The starting design is a 94-residue minibinder that lies along an exposed strand of its target, an Lcl C-terminal domain-containing protein from Comamonadaceae. The binder's fourth strand pairs with that strand through backbone hydrogen bonds, while its helix and neighboring strands meet the surrounding surface.

Target sequence: MVIDTRAKLAWPRCAEGMSWNGKTCSGQAEVFSYKQAMTHAAERNKAENLRWRLPRVNELKRLLDRSSKPQGLNPELFPNAPRDWHWTGTAAVNAQRLNTYNYAQVDKSSSISGLSAQQAWAVNTETLQAVPDMGKGNGLLLRLVRPATEAELGPQTSSAP

Starting binder: GLPIEIRITSMERESPERLRLRVDAFLPDTGQRFILEVYYFKEMQDPDEPNIIVFSFYLYEIEGDTDHFDFVQAQVLQRIADEVYRLRKTLGLN

The predicted pose of the binder on its target:
Amino acid sequence: MVIDTRAKLAWPRCAEGMSWNGKTCSGQAEVFSYKQAMTHAAERNKAENLRWRLPRVNELKRLLDRSSKPQGLNPELFPNAPRDWHWTGTAAVNAQRLNTYNYAQVDKSSSISGLSAQQAWAVNTETLQAVPDMGKGNGLLLRLVRPATEAELGPQTSSAP
Amino acid sequence: GLPIEIRITSMERESPERLRLRVDAFLPDTGQRFILEVYYFKEMQDPDEPNIIVFSFYLYEIEGDTDHFDFVQAQVLQRIADEVYRLRKTLGLN
């Protein structure tokens, strides 16, 4: 596990689908649609009871380092990390559909299934880009995160980057 | 459509710029239940797009399959937008 002590988060070293072999992450990372990613996190929580979830955009971006070689995830912390788009749990919603008090008449394009129904934020760990409009049917990489335990935080624990 | 029961079981200010909500959603006709956390992030709101509200939406637990997940997400987001709007001046969120 990699501990981000400021955010109080614990990150697996390996992308979902890969396995830690004692030195590095082995196997091939799985890709997930958004629904598959959410289901995977929920099933892992049922099995482990550890509050696994998709990361927020900003939580995942905190792991990225432009000065790393190659740029992105620190290879000392996240060895053999795939370098591509990853899902986040962050979504944007047009409040015109959700709350008419903010603006004048809202048309049908802001219906119940707006941005959050079809799109979510994704982060590319190679380019460091984040986009709000990744189509939920795309197969992307996944890194789950959970709250760090009191033992993992301790009086003095290792920091994530 | 499909009947849904939504309970906001907690609402906490995580920071001056963040609100964390815990939500229990239940579909009585299918028996499905979803435990969710939703975060409002004032710092992610674009001041040039004030009607676009950014949430993070996390599914922590389900009972049953994930059929209807998109419907549940939309209903929860609608309910939370209403609550955030009603309380945002009181909570100092906008």

In the pairing, binder residues Asn51, Ile53, Phe55 and Phe57 bond to target residues Ala95, Val93, Ala91 and Gly89, respectively. Farther along, the binder's Leu59, Ile62 and Phe69 rest against a target helix bearing Met38 and Ala42.

All structures and outcomes here are computed predictions, with no affinity measurements behind them. Each trial mutates the best design so far, called the parent, and is compared with it.

## Trial 1: Leu77Gly

Leu77Gly, in the binder's helix, scores below the parent. The leucine sits against target Val93, and with glycine in its place the model cannot position the binder reliably. Glycine has no side chain to reach across the interface and also tends to loosen helices, so either effect could be responsible. Leu77 stays.

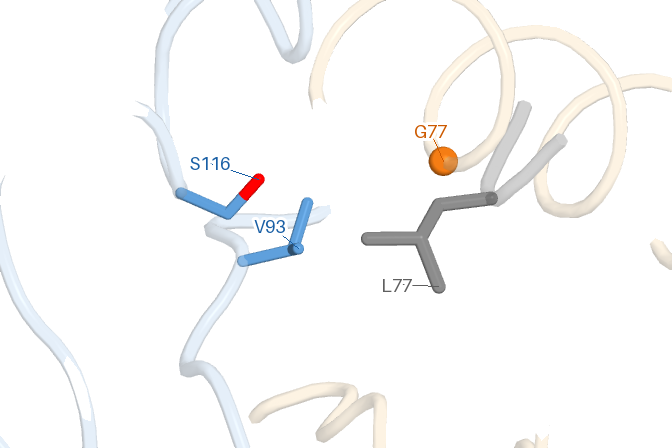
Leu77Gly near target Val93 and Ser116, with the old side chain in gray, the new residue in orange and target residues in blue. Only one of the repeated predictions is pictured each time, with dashes for its possible hydrogen bonds; the discussion ignores those that don't recur across predictions.

## Trial 2: Tyr60Leu

Tyr60Leu, on the fourth strand, ranks lower and is dropped. The tyrosine only grazes target Ala42, Asn45 and Arg51, yet the leucine variant has no dependable docked structure. Such light contacts do not readily explain the loss, though leucine's weaker preference for strands may contribute.

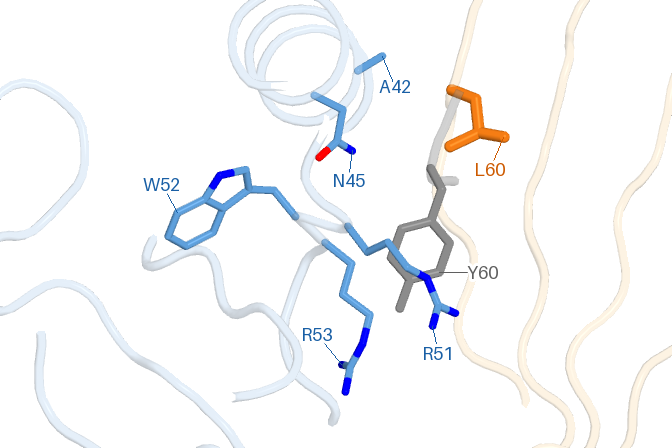
Tyr60Leu beside target Ala42, Asn45, Arg51, Trp52 and Arg53.

## Trial 3: Gln73Glu + Ala81Ser

With Gln73Glu + Ala81Ser, both in the helix, the design is less likely to bind, by the model. In the parent, Gln73 hydrogen-bonds to target Lys136 and Ala81 touches target Leu98. Glutamate could in principle pair with the lysine, while serine brings a polar group to a greasy contact. The variant's placement is too uncertain to check either idea, and neither mutation can be blamed alone. Both are left behind.

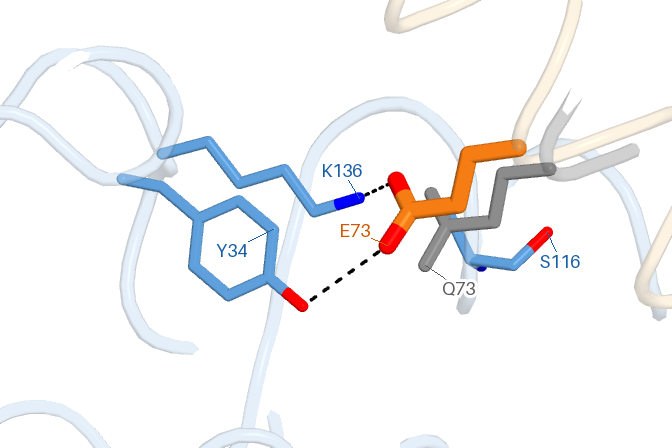
Gln73Glu with target Tyr34, Ser116 and Lys136.

## Trial 4: Asn51Ile

Asn51Ile is predicted to destabilize the complex. Asn51 lies in the loop leading into the fourth strand, where it bonds backbone to backbone with target Ala95 and leans on target Gln96. The variant settles into no clear binding position. Asparagine tolerates backbone shapes that most other residues find awkward, which may matter in this loop. The parent stands.

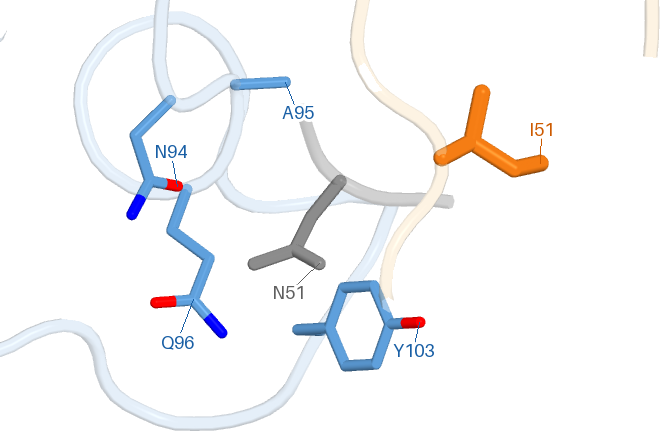
Asn51Ile overlaid on the parent's pose, near target Asn94, Ala95, Gln96 and Tyr103.

## Trial 5: Asn51Lys + Tyr60Leu

The pair Asn51Lys + Tyr60Leu ranks below the parent and is not kept. It alters both ends of the fourth strand, by target Ala95 and Gln96 at one end and target Asn45 at the other, and the resulting contacts cannot be predicted with confidence. Since Tyr60Leu already scores lower alone, this says little about lysine at position 51.

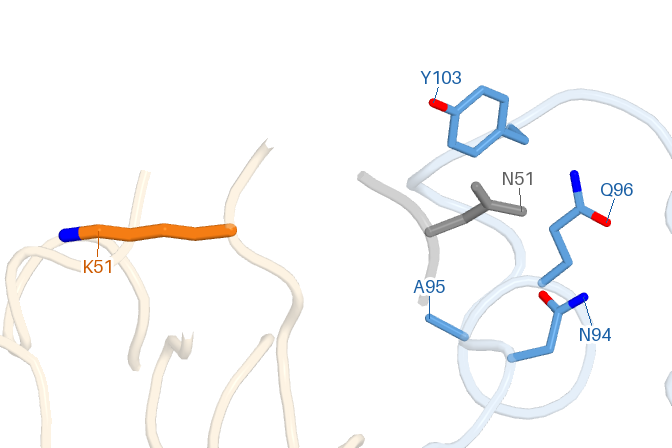
Asn51Lys superimposed on the parent's pose, beside target Asn94, Ala95, Gln96 and Tyr103.

## Trial 6: Tyr58Gly + Leu77Glu

Tyr58Gly + Leu77Glu scores above the parent. On the fourth strand, glycine gives up most of the tyrosine's contact with target Arg53. In the helix, Glu77 still lies against target Val93 and adds a salt bridge to target Lys136, which loses its hydrogen bond to binder Gln73. Nearby, binder Val54 and Ala81 gain contact with target Ala92 and Val93, respectively, and binder Gln78 bonds to the backbone of target Asn94.

Glutamate plausibly suits this spot because its carbon stem can cover the valine while its charged tip reaches the lysine. Still, the gain belongs to the two mutations together, and both enter the new parent.

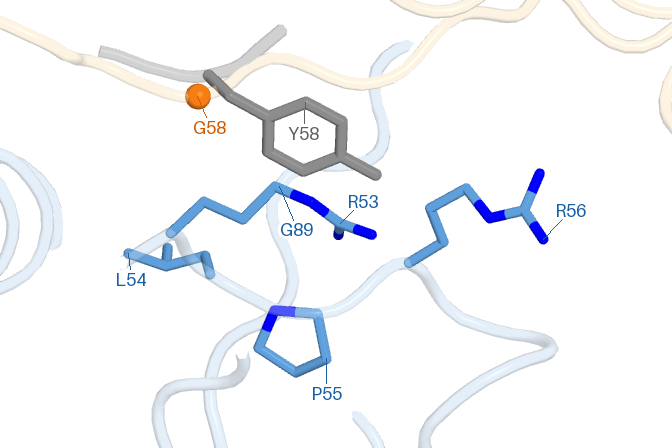
Tyr58Gly among target Arg53, Leu54, Pro55, Arg56 and Gly89.

## Trial 7: Ala74Ile

Ala74Ile ranks about level with the parent. This helix alanine has no consistent partner on the target, and the larger isoleucine only brushes target Ala117. The extra bulk seems to bury too little surface to matter, and Ala74 remains.

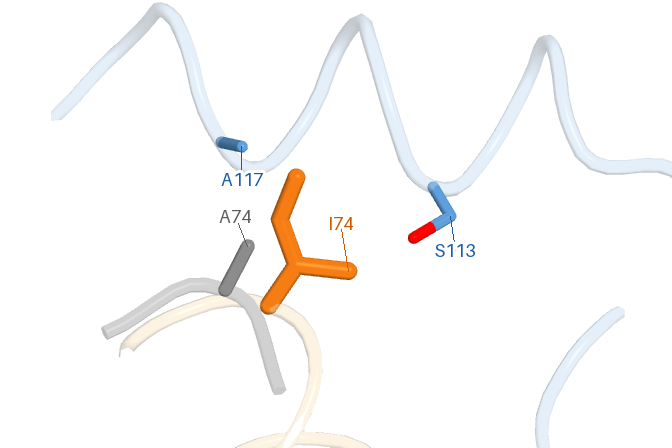
Ala74Ile near target Ser113 and Ala117.

## Trial 8: Phe41Gln + Phe55Ile

By the model, Phe41Gln + Phe55Ile makes the design far less likely to bind. Phe41, on the third strand, lies against target Arg56. Phe55, on the fourth, pairs with the backbone of target Ala91 and touches target Val93. With both rings replaced, no convincing complex emerges. Lost packing or a poor fit for isoleucine, which branches close to the backbone, could be the cause, but the effects cannot be separated. The parent is unchanged.

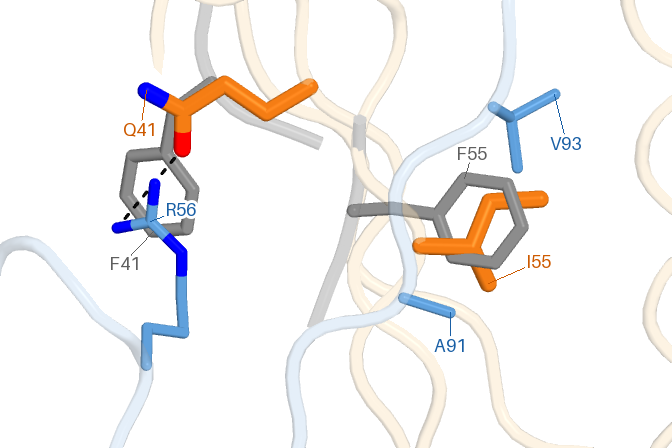
Phe41Gln + Phe55Ile with target Arg56, Ala91 and Val93.

## Trial 9: Phe55Leu

Phe55Leu is predicted to stabilize the complex and is carried forward. Leucine preserves the backbone bond to target Ala91 but gives up the ring's contact with target Val93. Elsewhere, binder Met44 settles against target Val57 and Trp121, and the backbone of binder Gly64 bonds to target Lys46. Some packing disappears, including that of binder Glu77 on target Val93.

An aromatic ring is evidently dispensable here. The smaller leucine may let the whole binder seat better, since its own contacts do not explain the gain.

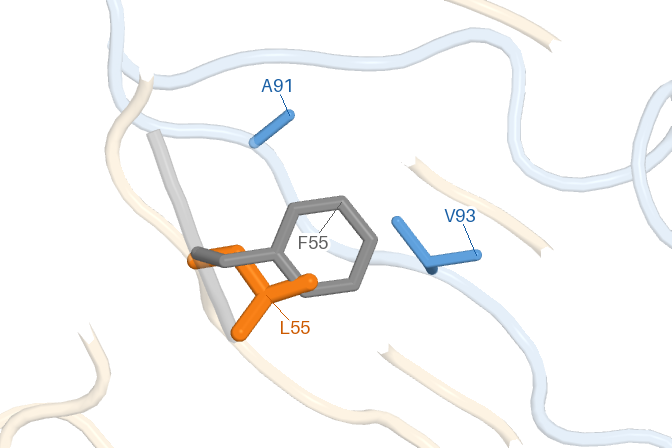
Phe55Leu opposite target Ala91 and Val93.

## Trial 10: Ser56Val + Phe69Leu

Ser56Val + Phe69Leu scores far below the parent. Ser56, on the fourth strand, hydrogen-bonds to target Thr90 and sits against target Arg56, while Phe69 in the helix covers target Met38 and Ala42. The variant has no trustworthy placement. Valine removes the hydroxyl and adds bulk, and leucine offers less surface than phenylalanine, so either could hurt. Neither is adopted.

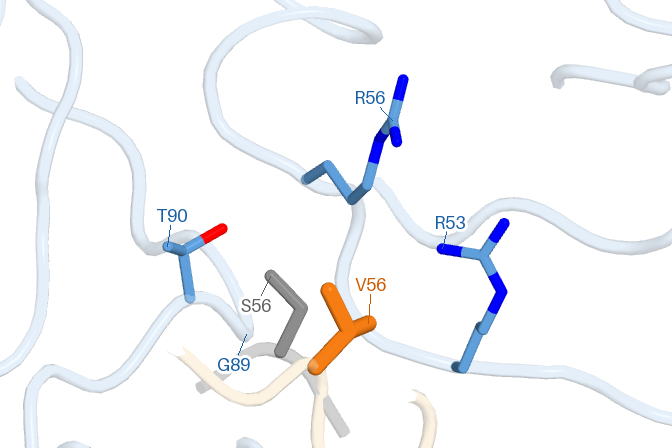
Ser56Val amid target Arg53, Arg56, Gly89 and Thr90.

## Trial 11: Val54Ile + Glu77Asp

Combining Val54Ile + Glu77Asp gives a design that ranks much lower. In the parent, Val54 on the fourth strand touches target Ala92, and Glu77 forms the salt bridge to target Lys136. Each side chain changes by a single carbon, yet the model no longer finds a reliable arrangement. Aspartate may fall short of the lysine, isoleucine may crowd the paired strands, or both. Val54 and Glu77 stay.

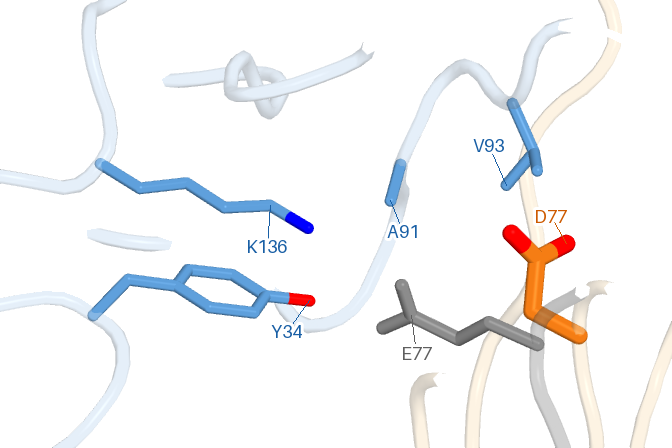
Glu77Asp laid over the parent's pose, with target Tyr34, Ala91, Val93 and Lys136.

## Trial 12: Met44Arg

Met44Arg is predicted to destabilize the complex severely. From its loop, the methionine nestles against target Val57 and Trp121, whereas the arginine variant cannot be docked with any certainty. A likely reason is that it brings a positive charge onto a hydrophobic patch, close to the target's own Arg56. The parent keeps methionine.

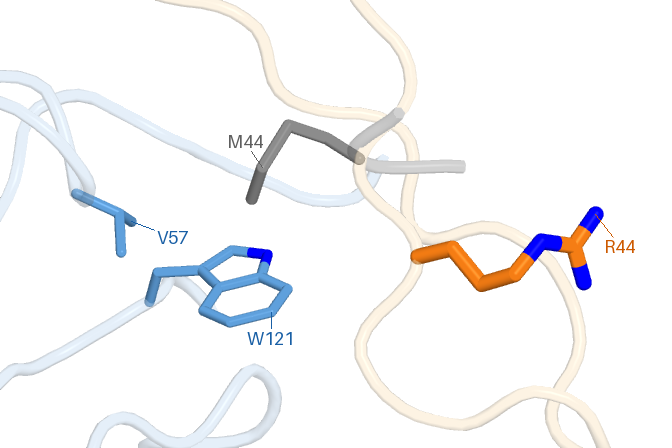
Met44Arg overlaid on the parent's pose, next to target Val57 and Trp121.

## Trial 13: Asp82Glu

Asp82Glu, in the helix, scores about the same as the parent. Aspartate touches target Gln96 and bonds to its backbone, while the longer glutamate rests on target Ala95. The binder shifts, gaining a hydrogen bond from its Asn51 to target Gln96 but losing the one from its Gly64 to target Lys46, among other exchanges. These appear to cancel out, and Asp82 is retained.

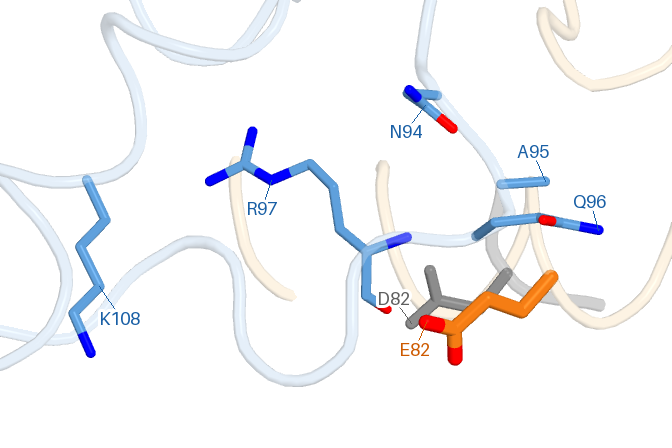
Asp82Glu near target Asn94, Ala95, Gln96, Arg97 and Lys108.

## Trial 14: Ile53Trp

With Ile53Trp, the model finds binding much less likely. Ile53 belongs to the strand pairing, with its backbone bonded to target Val93, and the tryptophan variant has no well-defined position on the target. The bulky ring probably cannot fit without prying the strands apart. The mutation is discarded.

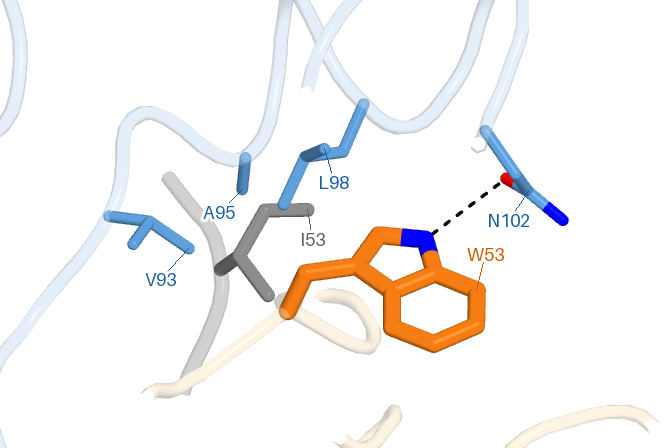
Ile53Trp with target Val93, Ala95, Leu98 and Asn102.

## Trial 15: Asp70Trp

Asp70Trp ranks lower than the parent and is set aside. The helix aspartate forms a salt bridge with target Lys35. Tryptophan lies against that lysine and target Met38, but cannot pair charges. The binder also moves, pulling its Met44 off target Val57 and Trp121 and breaking the backbone bond between its Asn51 and target Ala95. The new packing apparently does not repay these losses.

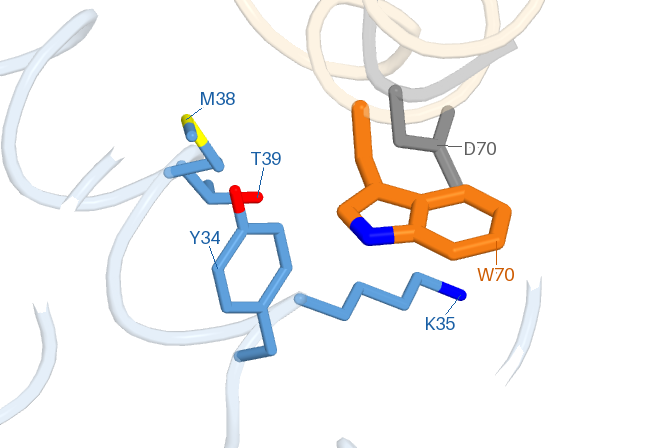
Asp70Trp beside target Tyr34, Lys35, Met38 and Thr39.

## Trial 16: Phe41Asp

Phe41Asp scores far above the parent, and the variant takes its place. Where the ring simply lies against target Arg56, aspartate makes a salt bridge, and binder Glu14 now pairs with the same arginine. Matching this charge seems to outweigh the costs: binder Gly64 and Thr66 lose contacts, and binder Arg18 and Arg20 sit near the like charges of target Arg56 and Arg51, respectively. The neutral glutamine of trial 8 could not make such a bridge, though its companion mutation clouds the comparison.

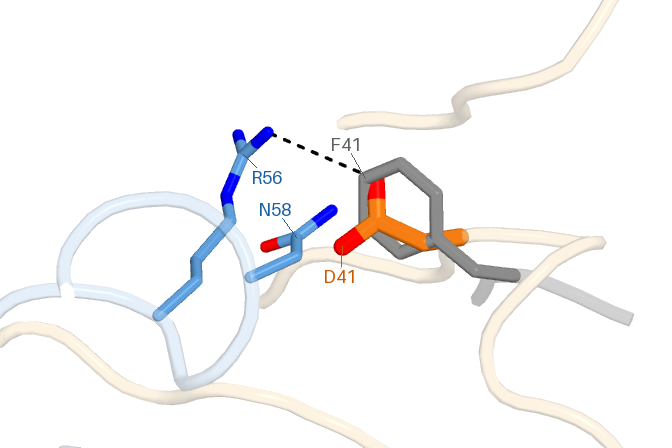
Phe41Asp facing target Arg56 and Asn58.

## Trial 17: Arg18Thr + Arg22Glu

Arg18Thr + Arg22Glu, both on the second strand, ranks higher, and the pair is kept. In the parent, binder Arg18 lies near target Arg56 and binder Arg22 near target Arg51, setting positive against positive. The neutral Thr18 only skims Arg56, while Glu22 forms a salt bridge with Arg51. Binder Tyr60 also gains packing on target Asn45. Less repulsion and new attraction probably both help, but their shares are unknown.

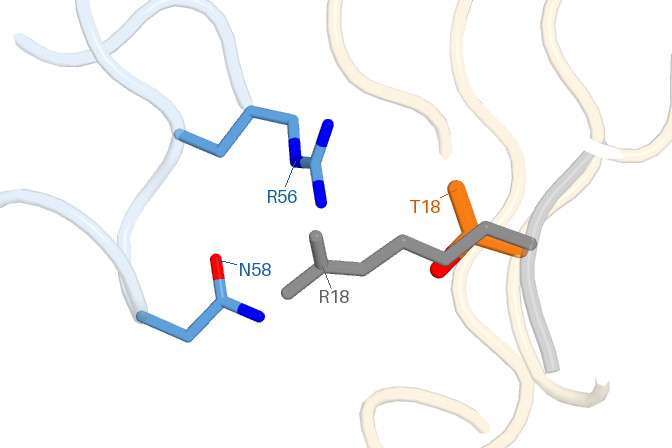
Arg18Thr near target Arg56 and Asn58.

## What this target wants

The best design overall comes from trial 17. It carries Arg18Thr + Arg22Glu + Phe41Asp + Phe55Leu + Tyr58Gly + Leu77Glu, ranks far above the start and has a confidently predicted interface.

Final binder: GLPIEIRITSMERESPETLRLEVDAFLPDTGQRFILEVYYDKEMQDPDEPNIIVLSFGLYEIEGDTDHFDFVQAQVEQRIADEVYRLRKTLGLN

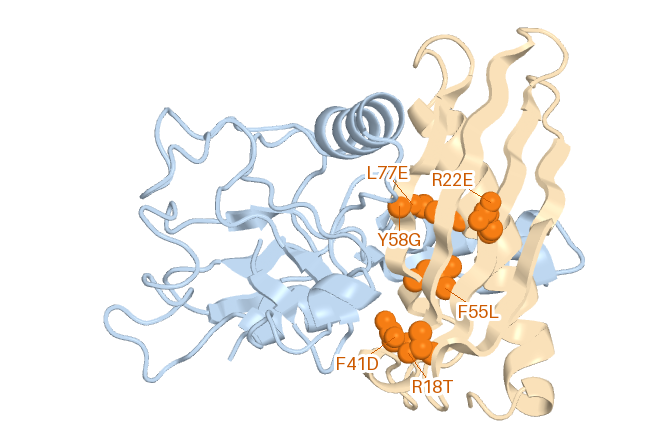
The whole final complex, with the target in pale blue, the binder in pale orange and side chains that differ from the start as orange spheres.

The predictions favor a binder that pairs its backbone with the target from Gly89 to Ala95, using positions 51, 53, 55 and 57. Along this stretch they prefer asparagine at 51 and moderate aliphatic side chains at 53 and 55. The best design also keeps Val54 and the hydroxyl of Ser56, although both are varied only in pairs.

Around the strand, the predictions favor acids facing the target's positive charges: binder Glu14 and Asp41 for Arg56, Glu22 and Glu37 for Arg51, and the long Glu77 for Lys136. They also favor keeping binder Asp70 near target Lys35 and binder Tyr60 near target Asn45. Hydrophobic contact comes from binder Met44 on target Trp121, and from binder Leu59, Ile62 and Phe69 on the target helix around Met38 and Ala42.

By the model, the things to avoid are binder arginines facing target arginines, positive charge at 44, tryptophan at 53 or 70, and glycine at 77.